A nanobody against a DUF6894 family protein

The target, a DUF6894 family protein from an unclassified Methylobacterium (possibly one domain of it): MSRFFFNVYDGVSAPDDTGTELANWQDARVAAINLAGSILRDEAHRIALSDEWHIEVTDERGLTLFRFDLFSTLSPVLTGGHGRSLDPFRR

The starting nanobody: QVQLVESGGGVVQPGRSLRLSCAASGSISILFEMGWYRQAPGKQRELVASILSFPGIPNYADSVKGRFTISRDNSKNTMYLQMNSLKPEDTAVYYCYAKAYYRSSSGSTVRENYWGQGTQVTVSS

Predicted structure:
């Protein structure tokens, strides 16, 4: 049994500080994929279309074992021309 | 806010069985994991069994494999630990735990860990 840490990074989230005991890293990979899927399914109303976030799985030493990046891209047509287009100091 | 309530602990003779229950109440967004830890006097708290919400894969400590079975009833947010062939070394306080994720209204993902108050299991010969 090893301890794996499931970190969801979206710019502000705190890291997993307790971890999860699993038999191996393959079980941790499947768990991370299912976590990402649950967020997409159950929190869809809170995910912006131009949002990007990732899940990072580490071991107990903090070594990154694998990472999943998730992206969505919103057409400029849907941003009404007000997006990030003209003022680079606006974030 | 989630509350975990354990039940089913008690005193039994070696070789007998017990079934622990852990009911989760309150608002749960994304339940990632539920499980049981135990702590015997003078020992460190140790994982007994856990189960992921998806794909529902259980994990067991080597000391309980083949004797204990963890399961979930997702419709009731309740987890069970069936403990068969109990031994004196299984004597401990058993704690239910849960790990959940949710996205805040500000768009951040928050992880929360929940612990029950514990239930005593005593296996005496």

The site combined a helical face of the target, from Asp27 to Glu43, with strands bearing Phe6, Val8, Thr20 and Leu22 and an acidic loop containing Asp10 and Asp16. All three binder CDRs reached it. Numbering is sequential along each chain and follows no antibody scheme.

Every structure and binding outcome here was computed, and none was measured. Each variant was made from, and compared with, the best design so far, called the template. Substitutions are always in the binder.

Variant 1. Ile30 to Val in CDR1, with Ser50 to Arg in CDR2, was predicted to be tolerated, with no clear gain. Valine kept isoleucine's packing against target Ser38 and Ile39. Arg50 reached target Thr20 and the Glu21 backbone, where serine had no steady partner, but binder Leu52 lost target Leu22 and binder Thr109 lost a hydrogen bond to target Asp10. Gains and losses may have cancelled, and the template stayed.

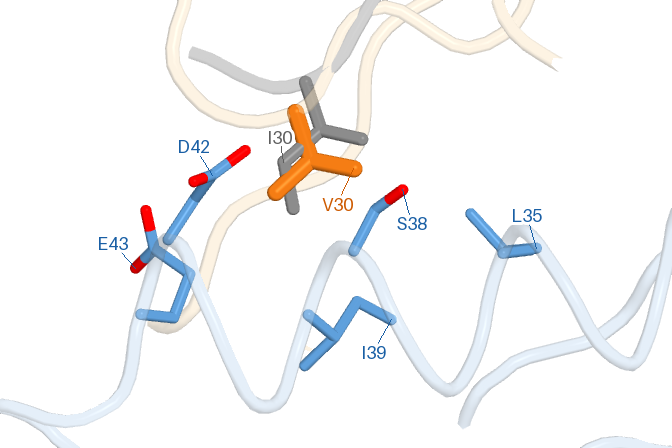
Ile30 to Val near target Ser38 and Ile39, with the old side chain gray, the new one orange and target residues blue. Throughout, dashed lines are the polar contacts of just the one model drawn; the discussion ignores those that don't recur across predictions.

Variant 2. Leu52 to Tyr in CDR2 and Ser105 to Asn in CDR3 were together disfavored by the calculation. Leu52 had rested on target Leu22, while Ser105 only grazed target Arg46. Tyrosine may have been too bulky, but the complex could not be modelled reliably, so the cause remained uncertain.

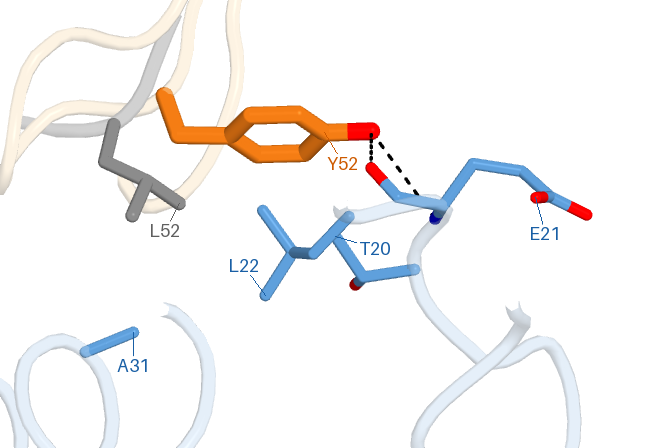
Leu52 to Tyr near target Thr20, Glu21, Leu22 and Ala31.

Variant 3. With Phe32 to Asn in CDR1 and Thr109 to Ser in CDR3, predicted affinity fell. Phe32 had covered target Phe6, Ala31 and Leu35, a hydrophobic patch that should suit a small amide poorly. Thr109 had packed against target Val8 and hydrogen-bonded to Asp10 and Ser13. No dependable placement emerged, and either substitution could have been responsible.

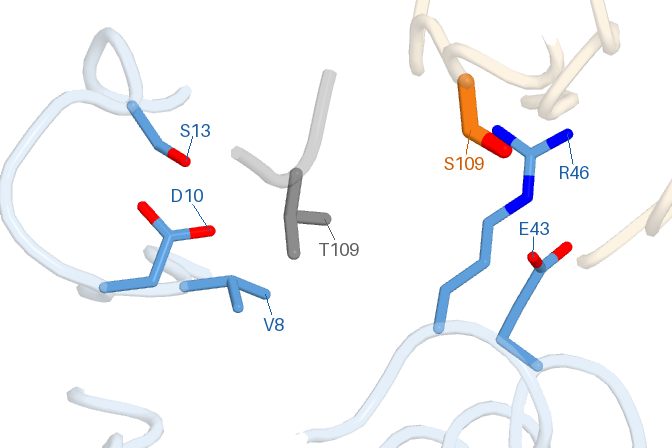
Thr109 to Ser near target Val8, Asp10 and Ser13, with the variant laid onto the earlier design's pose.

Variant 4. Phe54 to Gln in CDR2 was favored by the calculation and gave a new template. Both side chains lay against target Asn34, so the contacts did not explain the gain. An amide may simply suit this polar part of the helix better than an aromatic ring.

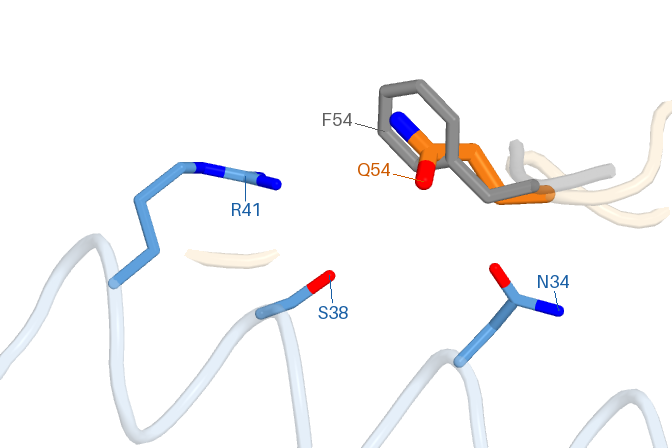
Phe54 to Gln near target Asn34, Ser38 and Arg41.

Variant 5. Asn113 to Phe in CDR3 was expected to hurt binding. Asparagine had only brushed target Asp17 and Thr18, whereas the ring packed against Thr18. That closer contact was not enough, perhaps because it placed a large hydrophobic group beside a polar loop.

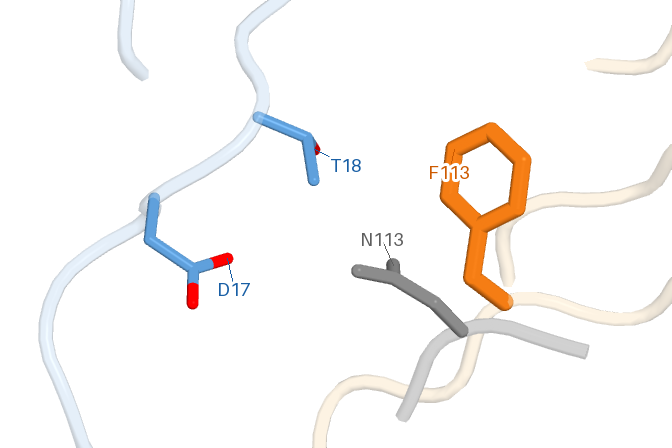
Asn113 to Phe beside target Asp17 and Thr18.

Variant 6. Predicted affinity rose with Arg111 to Ser and Asn113 to Gln, both in CDR3, and the pair entered the template. Arg111 had formed salt bridges with target Asp16 and Asp17 and a hydrogen bond to the Pro15 backbone; serine scarcely reached Asp16. Gln113 now packed against target Thr18. Elsewhere, binder Ser29 and Arg103 lost contact with target Glu43, and Arg103 traded a backbone hydrogen bond to target Arg46 for a close approach of like charges. These contacts gave little reason for the gain, but they suggested that the Arg111 salt bridges were dispensable.

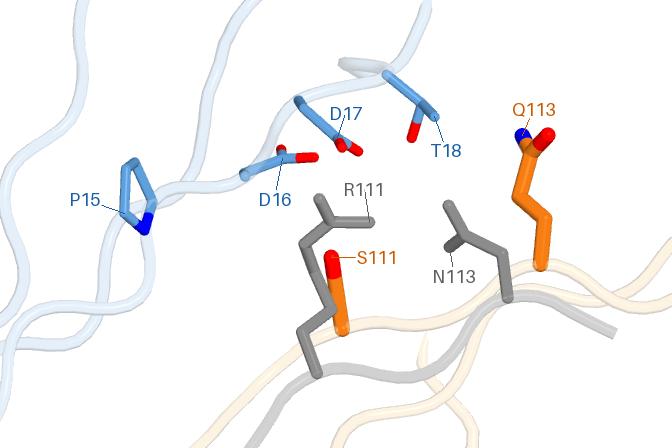
Arg111 to Ser and Asn113 to Gln along target Pro15, Asp16, Asp17 and Thr18.

Variant 7. Gln54 to Phe and Ser111 to Arg, both returns to starting residues, were predicted to be severely damaging. Phe54 still met target Asn34. Arg111 regained its contacts with target Pro15 and Asp16, though not the salt bridges. Binder Ser29 and Arg103 recovered target Glu43, while binder Leu52 lost target Ala31. The result agreed with the earlier preference for Gln54, but did not isolate position 111.

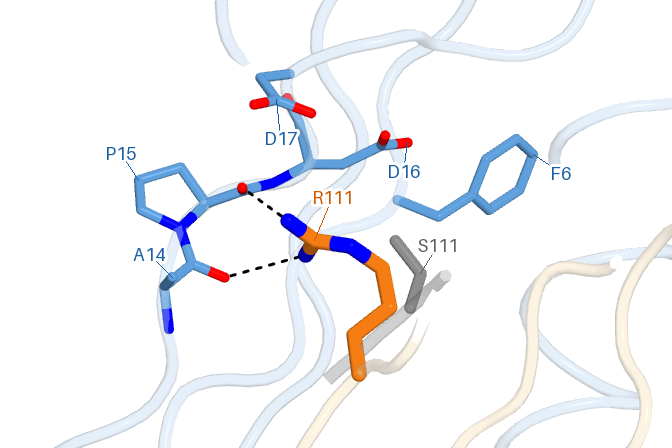
Ser111 to Arg near target Ala14, Pro15, Asp16 and Asp17.

Variant 8. Thr109 to Ser, this time alone, lowered predicted affinity. Serine still touched target Val8 but lost threonine's backbone and side-chain hydrogen bonds to target Asp10, which formed a salt bridge with binder Arg103 instead. Threonine's methyl group may have helped hold this part of CDR3 in position for those bonds.

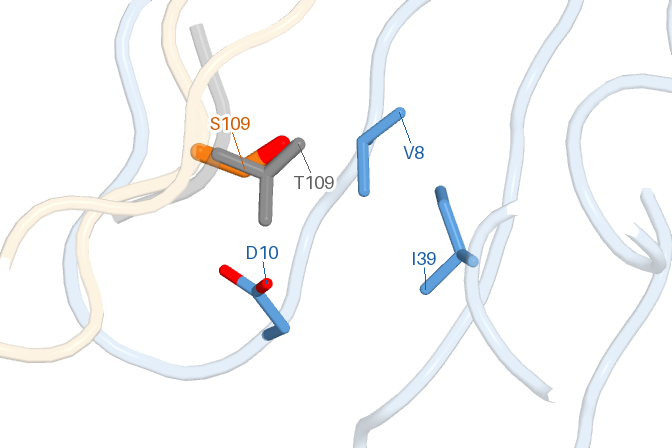
Thr109 to Ser near target Val8, Asp10 and Ile39.

Variant 9. The calculation strongly disfavored Ser29 to Gly in CDR1 combined with Tyr101 to Gly in CDR3. Ser29 had only skimmed target Asp42 and Glu43, and glycine had no steady partner. Tyr101 had packed against target Val8 and Leu35 and hydrogen-bonded to the Phe6 backbone; glycine kept just a faint contact with Leu35. The binder shifted, and its Thr109 left target Val8. Losing the tyrosine seemed the likelier cause, although both glycines could have loosened their loops.

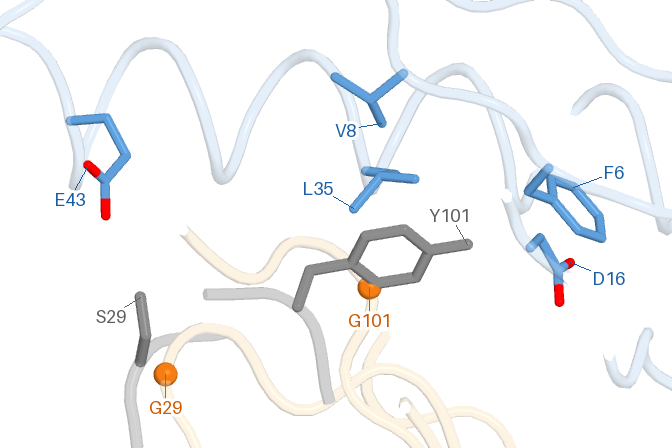
Tyr101 to Gly and Ser29 to Gly, with target Phe6, Val8, Leu35 and Glu43.

Variant 10. Pro55 to Phe in CDR2 and Gly107 to Lys in CDR3 were jointly expected to hurt binding. Proline had sat on target Val30. Phenylalanine lay on target Asn34 instead, and binder Gln54 lost its contact there, suggesting that the ring displaced it. Lys107, like glycine, hardly met target Asp10, so its charge gained no salt bridge.

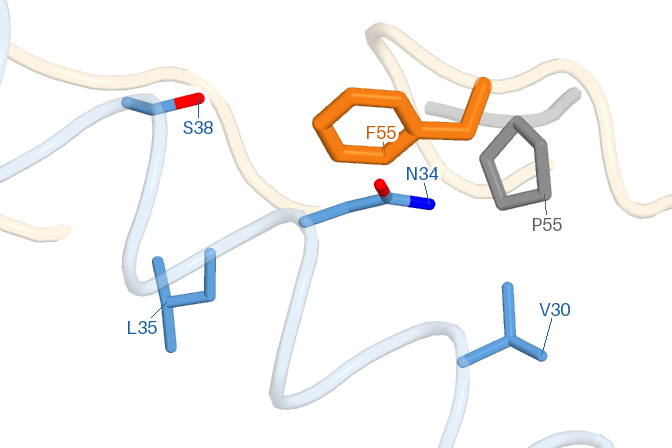
Pro55 to Phe near target Val30 and Asn34.

Variant 11. Predicted affinity fell sharply with Phe32 to Val and Tyr101 to Phe. Val32 met target Leu22 in place of the patch formed by Phe6, Thr20, Ala31 and Leu35. Phe101 took over much of that patch, giving up target Val8 and, with no hydroxyl, the bond to the Phe6 backbone. In the shifted pose, binder Glu33 left target Thr20 and approached the like-charged Asp27. The original aromatic pair appeared to set the binder's register.

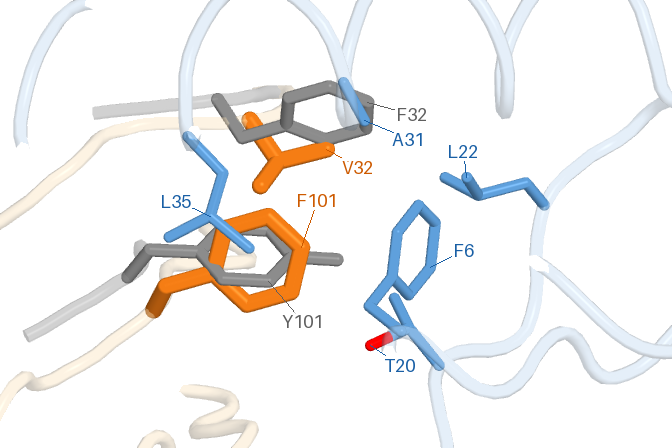
Tyr101 to Phe and Phe32 to Val near target Phe6, Leu22, Ala31 and Leu35, with the old binder laid onto the new pose.

Variant 12. Thr109 to Tyr left predicted affinity about level, and the template kept threonine. Tyrosine lost the bonds to target Asp10 but retained Val8 and extended to the helix, packing on Ile39 and hydrogen-bonding to Asp42 and Glu43. Binder Arg103 also gained a salt bridge to target Glu43. The new contacts plausibly made up for the old, as they had not with serine.

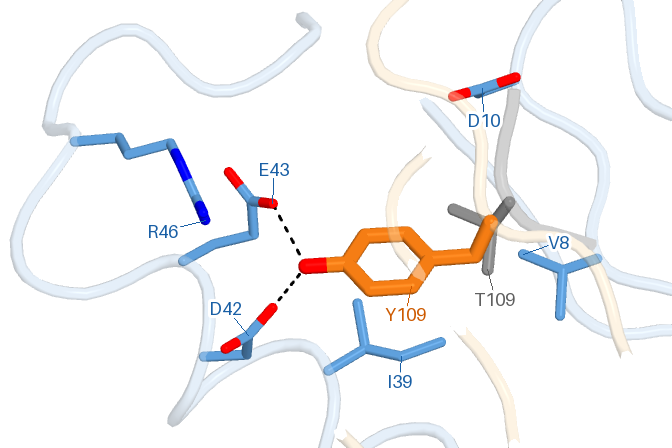
Thr109 to Tyr among target Val8, Asp10, Ile39, Asp42 and Glu43.

Variant 13. Tyr101 to Trp with Gly107 to Pro was predicted to be highly damaging. Tryptophan packed against target Phe6 and Leu35 but lost Val8 and the backbone hydrogen bond, so a larger ring did not reproduce tyrosine's fit. Pro107 brushed target Val12 and Arg46 instead of Asp10, and may have distorted CDR3. Binder Thr109 and Arg103 also lost their packing on target Val8 and Arg46, respectively.

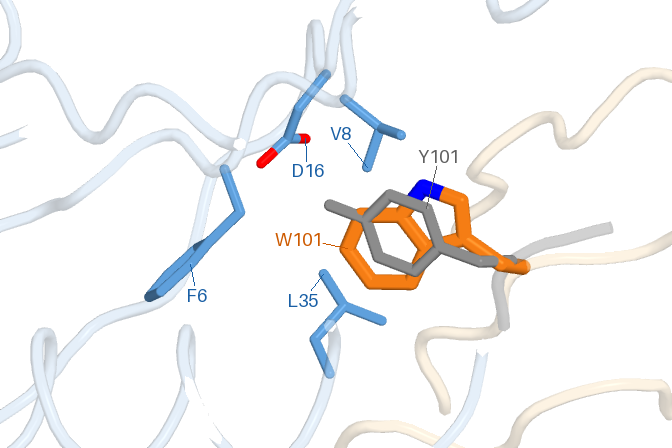
Tyr101 to Trp near target Phe6, Val8 and Leu35.

Variant 14. Ile57 to His in CDR2, paired with Thr109 to Gly, was disfavored by the calculation. Isoleucine had leaned on target Asp27, whereas histidine found no steady partner. Gly109 lost target Val8 and Asp10 and only grazed Ala14, while neighboring binder Ser108 came off target Val12. Either substitution could have contributed.

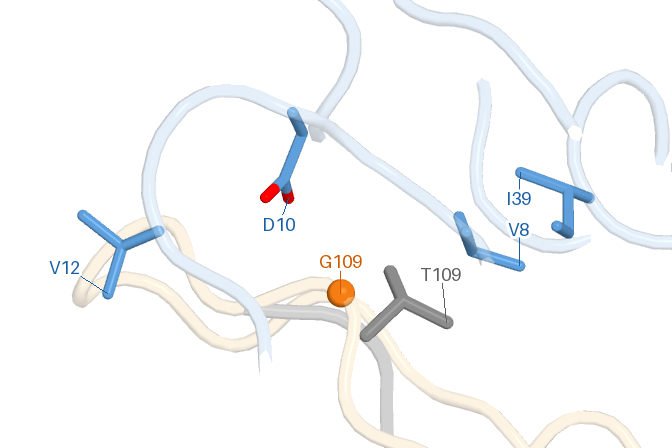
Thr109 to Gly near target Val8, Asp10 and Val12.

Variant 15. Phe32 to Tyr and Ser111 to His brought a large fall in predicted affinity. Phe32 had occupied the patch around target Phe6 and Leu35, while Ser111 had lightly touched target Asp16. A hydroxyl might be hard to bury in that patch, and histidine might crowd the loop, but the model was too uncertain to show either.

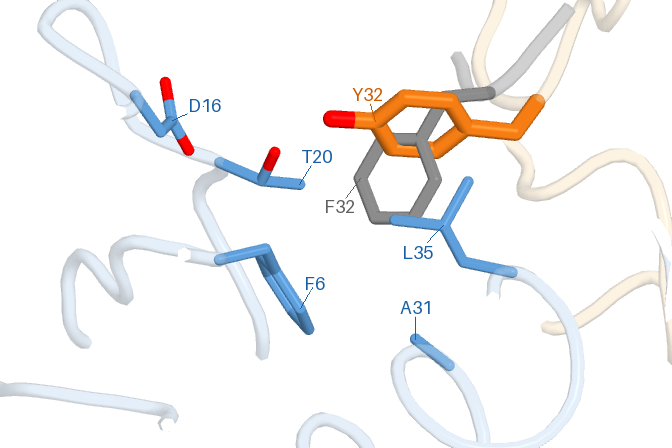
Phe32 to Tyr near target Phe6, Thr20, Ala31 and Leu35.

Variant 16. Ser108 to Ala and Glu112 to Tyr, both in CDR3, were predicted to be advantageous and were carried forward. Alanine packed against target Val12 as serine had, and neither residue at 112 made steady contact, so the contacts left the gain unexplained. A methyl group may suit valine better, and removing a negative charge may help near an acidic target.

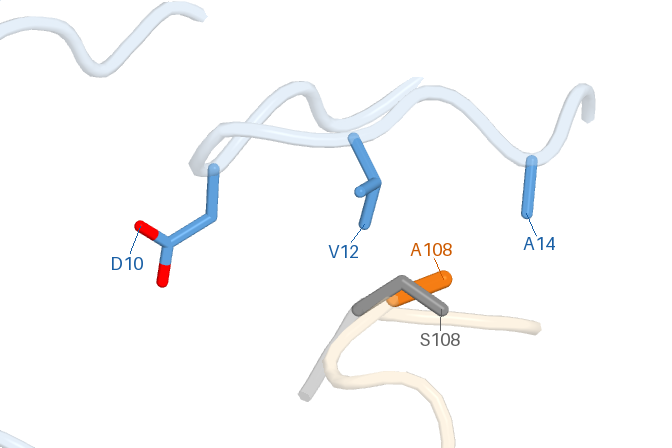
Ser108 to Ala near target Asp10, Val12 and Ala14.

That variant was the best overall: QVQLVESGGGVVQPGRSLRLSCAASGSISILFEMGWYRQAPGKQRELVASILSQPGIPNYADSVKGRFTISRDNSKNTMYLQMNSLKPEDTAVYYCYAKAYYRSSSGATVSYQYWGQGTQVTVSS

It carried Phe54 to Gln, Ser108 to Ala, Arg111 to Ser, Glu112 to Tyr and Asn113 to Gln. The calculation favored it strongly over the start, although its interface was predicted with only moderate confidence.

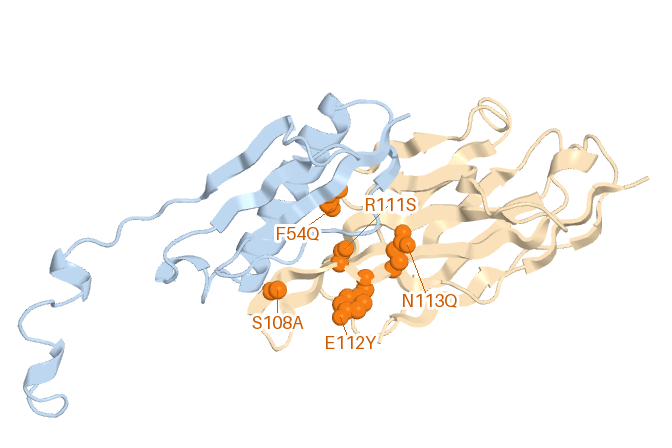
The final complex, with the target pale blue, the binder pale orange and side chains that differ from the start as orange spheres.

For this target, the predictions favored an aromatic core: binder Phe32 over target Phe6, Ala31 and Leu35, and binder Tyr101 against target Val8 and Leu35, bonded to the Phe6 backbone. Every replacement of either fared worse, though always alongside another substitution. Around that core, binder Ile30, Leu52, Pro55 and Ile57 packed along the helix and neighboring strand. Binder Glu33 hydrogen-bonded to target Thr20 and binder Lys99 formed a salt bridge with target Asp16, but neither was varied.

At the binder's edges, the predictions favored glutamine at 54, threonine or tyrosine at 109, Ser111 paired with Gln113, and Ala108 paired with Tyr112. They argued against disturbing the core, shrinking residue 109, or placing phenylalanine at 54 or 113, and extra contacts or salt bridges alone were no reliable sign of higher predicted affinity.